Q: The target is an archaeal DUF6782 domain-containing protein.

Target sequence: MNSKERLKLSWKITNHINKKFCKNRLIIDKILFFNSIRKSKGCGVVHGFYDSNSKMIGIKNDISLIEQIETLCHELTHAYQHQIEKNNKLVHNKVGNKIFSKFMKSTEDILKISLSR

Starting nanobody: QVQLQESGGGLVQPGGSLRLSCAASGSTFGIVIMGWYRQDPGKGRELVALIFDDYQTNYAGSVKGRFTISRDNAKNTVYLEMSSLKPEDTAVYYCNAREPESRYGFPPFWGQGTQVTVSS

Co-folded model of the target and the binder:
């Protein structure tokens, strides 16, 4: 899947999540894919970021498509917590994990795939 | 655990140039993303430019072609070369550094800001 197709898929997922869980109130101004010459050691987490100031999501390029989809759902959870719940510190609590699980399950359903967690 | 020190701000005439610098110190090994944001009084911080540790860049449309971001990975320092400056570029400029997010969620690091004033 080329870079244009991955970006289109990322927006499909984002728009679906926004409609289903956020009443279209979530603002994501940009999704970009980035490279890094460094890897985090001892961490199995796929890397990305959500920037609350610019409403941008970055997703690491050199990982599998499944890992990129998981990263996107993770960063959308941050965006939800920041913009909808008005809190940017709760990603790894039980509430944040529940939101992430809902986003992952809904994404699996629309793509008809099984995502790892 | 990461400290960011900005320098290079000041007063400049329209059409002039400035070079901002920001040095990161402390536990800098995991910093992948560095950048510059700016803020007018009473507004939120807006992105100016980002640079990744592979030197890929991203610019706000309002500064593209006039500003150049660069970095020295050995010094953990990011630079913003600003040219063709306009009065609307007047703002406090903040350095930003970010590790890629892990499951633990790391907040970005911010500098204290440096004032850029573009005025006759």
């Amino acid at each position: 899947m080329n870079s244009k197709e991955r970006l289109k898929l990322s927006w499909k997922i984002t728009n679906h999540i926004n409609k289903k869980f956020c009443k279209n109130r979530l603002i994501i101004d940009k999704i970009l894919f980035f490279n890094s010459i460094r890897k985090s050691k001892g961490c199995g987490v796929v890397h990305g970021f959500y920037d609350s100031n610019s409403k941008m999501i970055g997703i690491k390029n050199d990982i599998s498509l499944i890992e990129q989809i998981e990263t996107l759902c993770h960063e959308l959870t941050h965006a939800y917590q920041h913009q909808i719940e008005k809190n940017n510190k709760l990603v790894h609590n039980k509430v944040g994990n529940k939101i992430f699980s809902k986003f992952m399950k809904s994404t699996e359903d629309i793509l008809k795939i099984s995502l790892s967690r | 655990q990461v400290q960011l020190q900005e320098s290079g701000g000041g007063l400049v005439q329209p059409g002039g140039s400035l070079r901002l610098s920001c040095a990161a110190s402390g536990s800098t090994f995991g910093i992948v993303i560095m950048g510059w944001y700016r803020q007018d009084p009473g507004k939120g911080r807006e992105l100016v430019a980002l640079i990744f540790d592979d030197y890929q860049t991203n610019y706000a449309g309002s500064v593209k072609g006039r500003f150049t971001i660069s970095r020295d990975n050995a010094k953990n320092t990011v630079y913003l070369e600003m040219s063709s400056l306009k009065p609307e570029d007047t703002a406090v400029y903040y350095c930003n550094a970010r590790e890629p997010e892990s499951r633990y969620g790391f907040p970005p690091f911010w500098g204290q800001g440096t004032q850029v004033t573009v005025s006759s």

Every structure and outcome here is a computed prediction, with nothing measured in the laboratory.

What does E101G do, in the binder's CDR3 (numbering sequentially along each chain)?

A: It ranks worse. The glutamate only grazes target V45, V46, H47 and G48, yet with glycine the binder has no reliable placement. Such light contacts hardly explain that; glycine may make the loop too flexible. The starting sequence remains the working design.

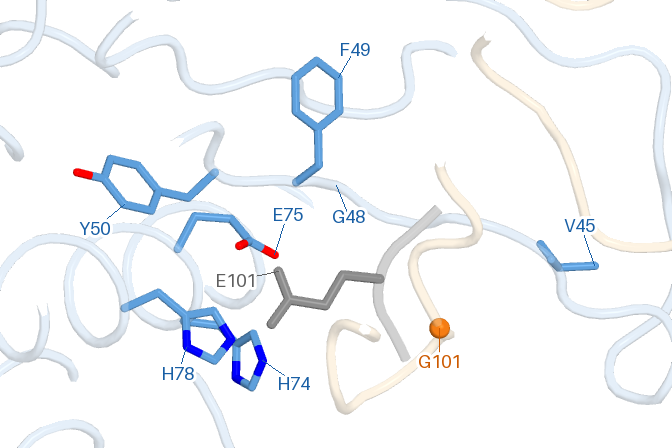
E101G near target V45, G48 and H74, with the old side chain gray, the new residue orange and the target blue. The close-ups each come from a single predicted structure, whose polar contacts are dashed; only those that persist from model to model count as bonds in the text.

Q: And S102G, next door?

A: The ranking is about the same, so it is not kept. Serine brushes target C43, while glycine brushes target V45. Binder F29, D53 and P100 gain packing on target K41, R38 and V46 respectively, without a net benefit.

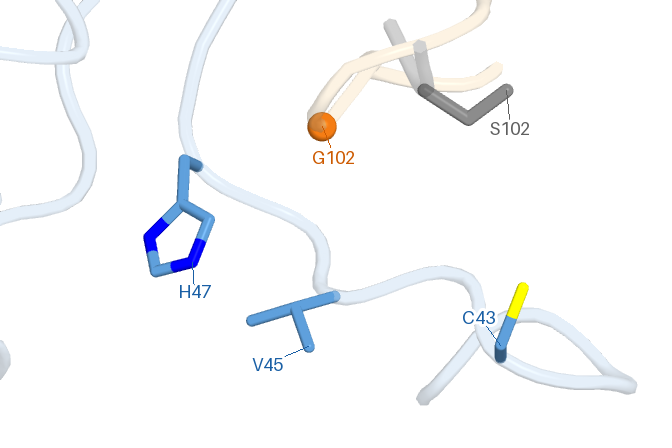
S102G with target C43, V45 and H47.

Q: What about R98W, at the base of CDR3?

A: Predicted binding is essentially unchanged, and arginine stays. It lies against target F49 and forms a salt bridge with D51. Tryptophan gives up the charge but covers target F49, Y50 and D51, while binder P100 meets target V46 and binder R103 pairs with target E70. These gains may offset the lost bridge.

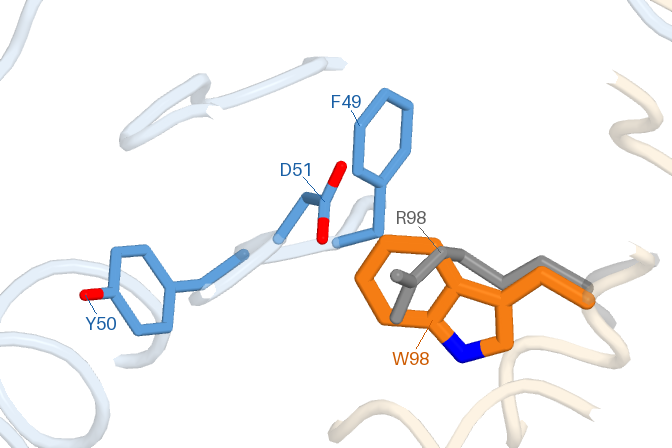
R98W beside target F49, Y50 and D51.

Q: How does Q56K+R98V fare?

A: This mutant is predicted to bind worse and is dropped. Binder Q56, in CDR2, normally hydrogen-bonds to the backbone of target F33, and binder R98 pairs with target D51. With both replaced, no dependable complex emerges, and neither mutation can be blamed alone.

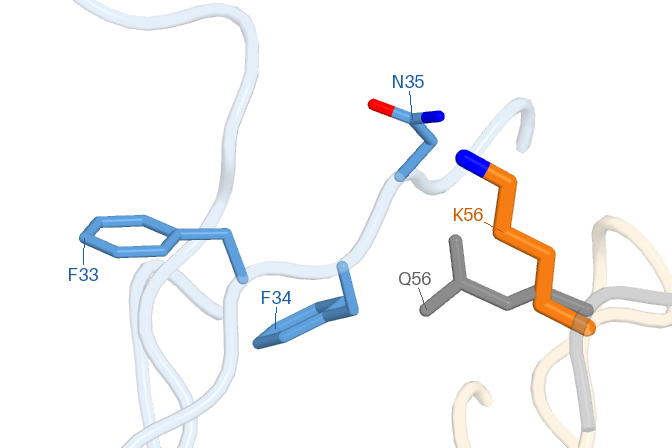
Q56K with target F33, F34 and N35.

Q: What happens with N58V in CDR2?

A: It ranks better and becomes the working design. Asparagine rests on target L32, whereas valine only skims L32 and M56. Closer contact is therefore not the explanation, but a nonpolar side chain may suit these greasy neighbours better than an amide that needs hydrogen-bond partners.

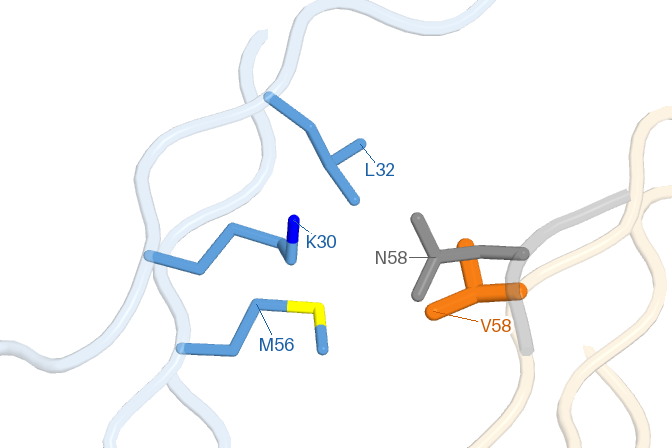
N58V near target K30, L32 and M56.

Q: And D54T, in the same loop?

A: The modelled interaction gets much stronger, and the mutation is kept. Aspartate simply leans on target N35. Threonine hydrogen-bonds to that residue's backbone and packs along target N35, S36 and I37, suggesting that a neutral, branched side chain with a hydroxyl fits this loop better than a carboxylate. Elsewhere, binder V32 reaches target R38, and binder Q56 engages target F34 and the F33 backbone, although binder R98 leaves target F49.

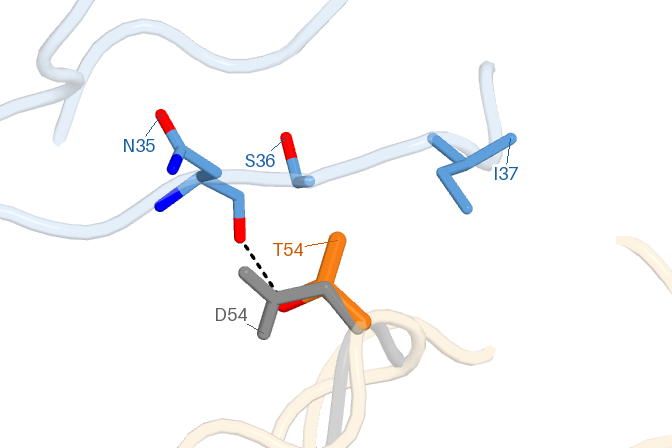
D54T alongside target N35, S36 and I37.

Q: What does F29S+G30S do in CDR1?

A: It is inferior by the score and is set aside. Binder position 29 touches the target only lightly either way, at R38 before and at R38 and K41 after. Binder position 30 goes from grazing target R38 and K39 to hydrogen-bonding with the K39 backbone. These contacts do not explain the decline.

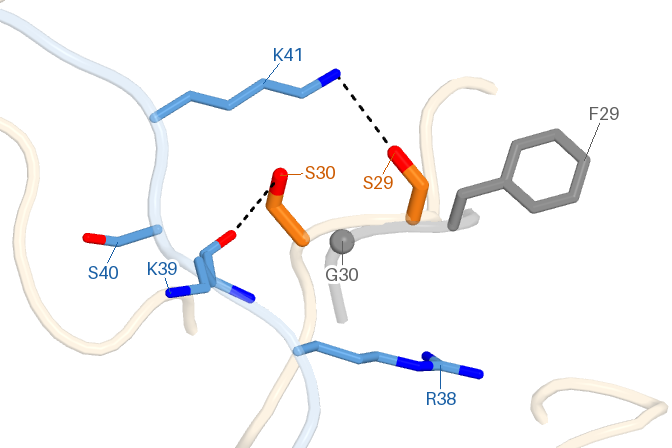
F29S+G30S with target R38, K39, S40 and K41.

Q: How about G30S+V32I+G105S+F106L, spanning CDR1 and CDR3?

A: This mutant is predicted to bind more tightly, so all four mutations carry forward. Binder S30 makes a backbone hydrogen bond to target R38, and binder I32 retains valine's packing there. In CDR3, position 105 stays in light contact, and leucine takes over phenylalanine's place on target V46 and F49.

Target R38 changes partners, gaining packing from binder F29 and a salt bridge from E99 while losing binder I31 and D53. The latter gains a hydrogen bond to target S36. No single mutation can take the credit.

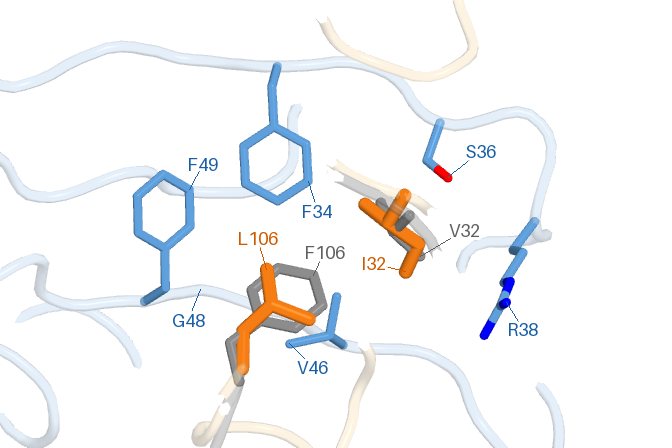
V32I+F106L with target S36, R38, V46 and F49.

Q: What comes of S30Q+I32K+R98G+Y104V?

A: It ranks far worse, with no credible docked arrangement, and is discarded. In the working design, S30 and I32 contact target R38, binder R98 pairs with target D51, and binder Y104 lies against target H47, T71 and H74. Lysine near target R38 could be repelled, and glycine and valine remove much CDR3 bulk, but these possible causes cannot be separated.

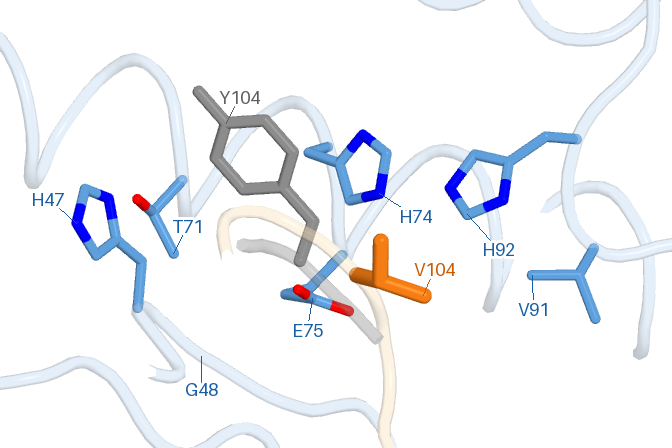
Y104V among target H47, T71, H74 and H92.

Q: And R98F alone?

A: Predicted binding is much weaker, so arginine stays. Phenylalanine rests on target F49 but loses both the salt bridge and the packing with D51. Binder Y37 also loses packing on target D51, binder P100 leaves target G44, and binder R103 loses its backbone bond to target H47. Tryptophan, tolerated in the starting design, still reaches target D51, so contact with that residue may matter more than charge itself, though the backgrounds differ.

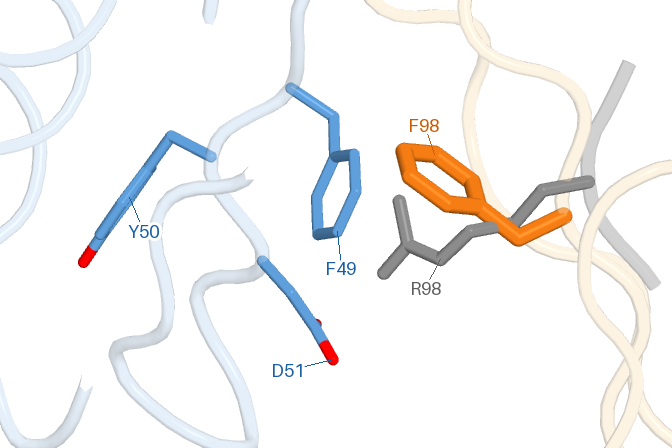
R98F beside target F49, Y50 and D51.

Q: What does Y104N do in CDR3?

A: The modelled interaction gets weaker, and tyrosine is retained. Its ring sits against target H47 and the helical residues T71 and H74, whereas asparagine merely brushes target H92. Binder P100 also loses target G44. A small amide probably cannot span the surface that the ring covers.

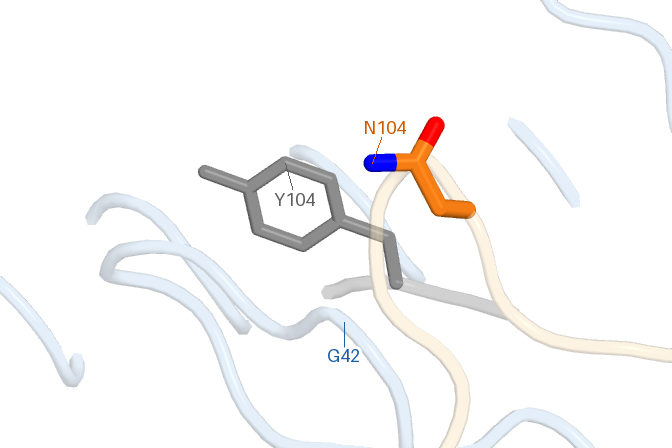
Y104N near target G42, with the old binder laid onto the new pose.

Q: How does D53A+S102D compare?

A: It is far inferior by the score, cannot be placed with confidence, and is not kept. Binder D53 in CDR2 packs against target S36 and I37, hydrogen-bonding to S36 and the I37 backbone, while binder S102 only skims target V45 and V46. Losing the aspartate's bonds seems the likelier cause, but the new charge in CDR3 could contribute.

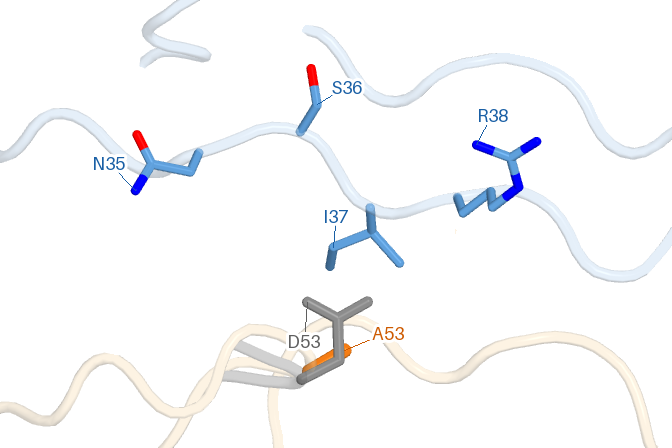
D53A with target N35, S36, I37 and R38.

Q: And S30T+I32V+D53F+Y104R?

A: This mutant ranks far worse and yields no trustworthy complex, leaving the working design as it is. The CDR1 mutations are conservative changes beside target R38. More drastically, phenylalanine cannot supply aspartate's hydrogen bonds to target S36 and I37, and arginine replaces the ring against target H47, T71 and H74 with a flexible, charged chain. Those two are plausible causes, though neither is isolated.

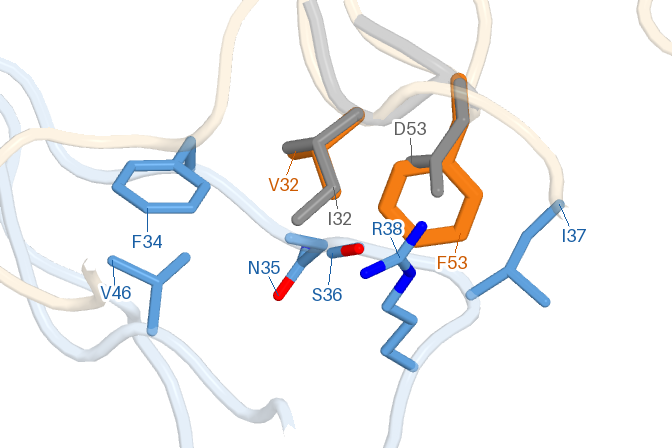
I32V+D53F near target S36, I37 and R38, with the mutant laid onto the earlier design's pose.

Q: What about Y55G+E99V, in CDR2 and CDR3?

A: It is predicted to bind better and becomes the working design. Binder position 55 has no lasting target contact before or after. Valine at 99 has none either, giving up glutamate's salt bridge to target R38. Binder F29, S30 and I32 also let go of that arginine, and the isoleucine settles on target S36. The contacts do not account for the gain; a change in loop shape might.

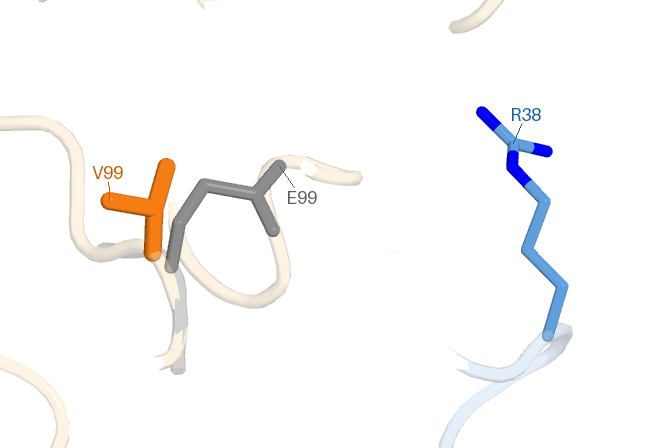
E99V with target R38.

Q: What is the effect of P100S+R103L in CDR3?

A: The modelled interaction weakens sharply, and the pair is rejected. Proline sits against target V46, while serine only grazes G44 and V46. Binder R103 pairs its backbone with those of target H47 and G48; leucine keeps the bond and packing at H47 but loses the G48 bond. Proline's rigidity may help align this stretch, although either mutation could be responsible.

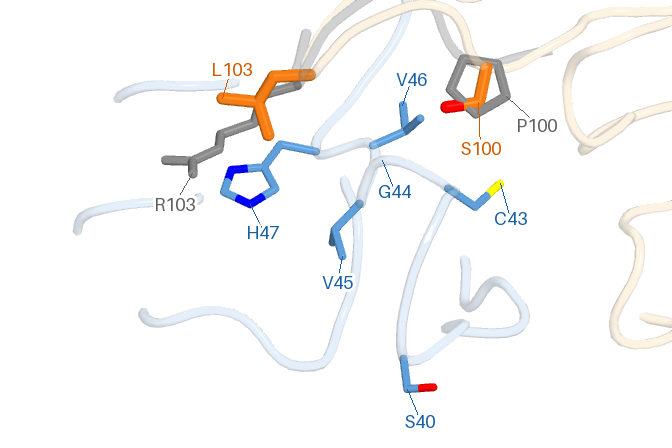
P100S+R103L with target G44, V46 and H47.

Q: And S30D in CDR1?

A: It ranks about level, so serine stays. Both residues make only glancing contact with target K39, and the added negative charge forms no salt bridge with that lysine.

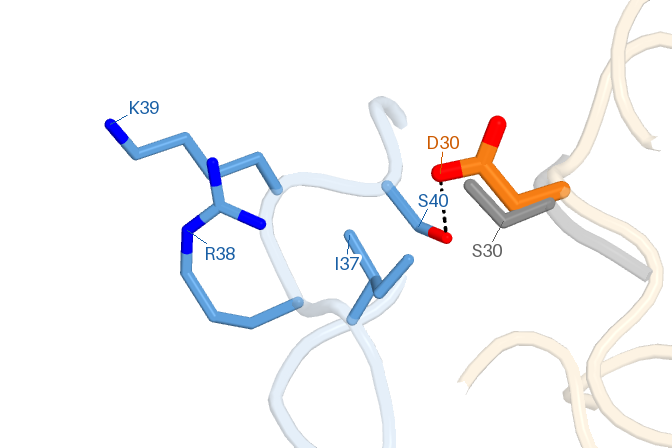
S30D near target R38, K39 and S40.

Q: How does F52Y+R103Y+Y104E+S105L do?

A: It is predicted to bind far more weakly, has no reliable placement, and is dropped. Binder F52 in CDR2 normally nestles against target L32, F34 and F49, where an added hydroxyl may be costly to bury. In CDR3, the mutations alter the residue paired with target H47 and G48, swap the ring on target T71 and H74 for an acid, and add bulk near target G48. Their separate effects are unknown.

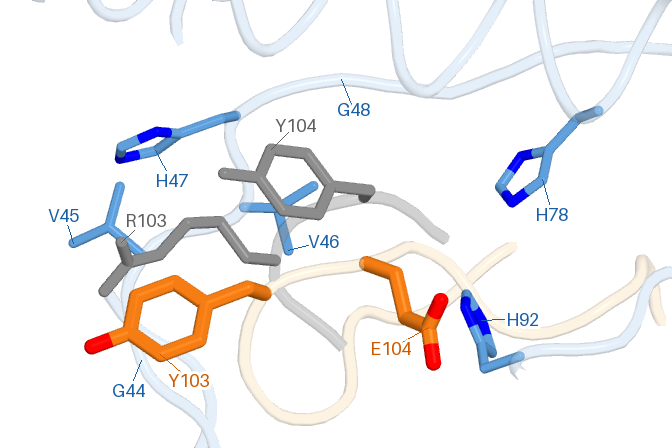
R103Y+Y104E near target H47, G48 and H92, with the mutant laid onto the earlier design's pose.

Q: What about L50I+P100V+E101R+R103F?

A: It ranks far worse and is not adopted. Binder I50 in CDR2 brushes target M56 as leucine does. In CDR3, V100 keeps target V46 and adds S40, binder position 101 stays peripheral, and binder F103 preserves the backbone bonds to target H47 and G48. Binder T28, I32 and D53 even gain contacts with target R38. The contacts leave this large drop unexplained.

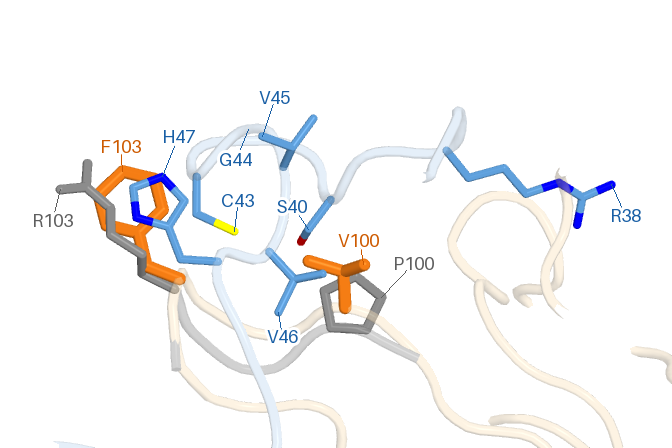
P100V+R103F with target S40, V46 and H47.

Q: Which design comes out best overall?

A: The working design carrying G30S+V32I+D54T+Y55G+N58V+E99V+G105S+F106L. It ranks far better than the start, and its interface is predicted with confidence.

Final sequence: QVQLQESGGGLVQPGGSLRLSCAASGSTFSIIIMGWYRQDPGKGRELVALIFDTGQTVYAGSVKGRFTISRDNAKNTVYLEMSSLKPEDTAVYYCNARVPESRYSLPPFWGQGTQVTVSS

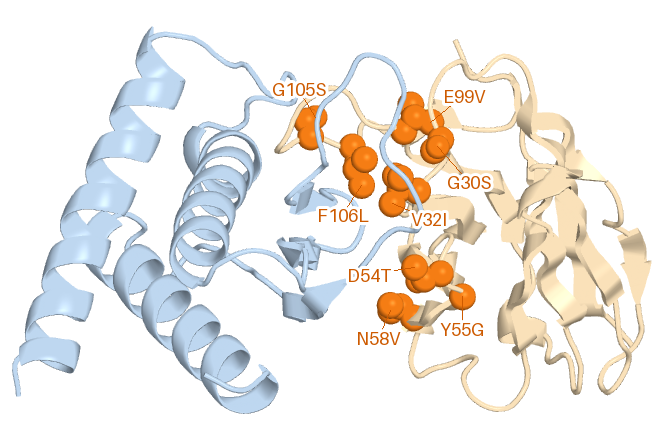
The whole final complex, with the target pale blue, the binder pale orange and side chains that differ from the start as orange spheres.

Q: What does this target want from a binder?

A: The predictions favor a CDR2 with short polar residues, D53 and T54, against the target's N35 to I37 loop, and Q56 bonded to the backbone of target F33. Threonine at 54 is the clearest single gain. Nonpolar side chains suit the neighbouring strands: binder F52 on target L32, F34 and F49, binder I33 and L106 also on F49, and binder V58, which ends up against target K30. From the framework, Y37 hydrogen-bonds to target D51, while binder L47 and W110 meet target S54 and N53.

In CDR3, they favor R98 reaching target D51 and an aromatic Y104 against target H47, T71 and H74. They also favor keeping binder P100 on target V46 together with binder R103 along the target's H47 and G48 backbone.

The changes to avoid, by these predictions, are phenylalanine at binder position 98, glycine at 101, a small polar residue at 104, and combinations that remove D53 or replace both P100 and R103. Extra contacts with target R38 and K39 are no dependable route to stronger predicted binding.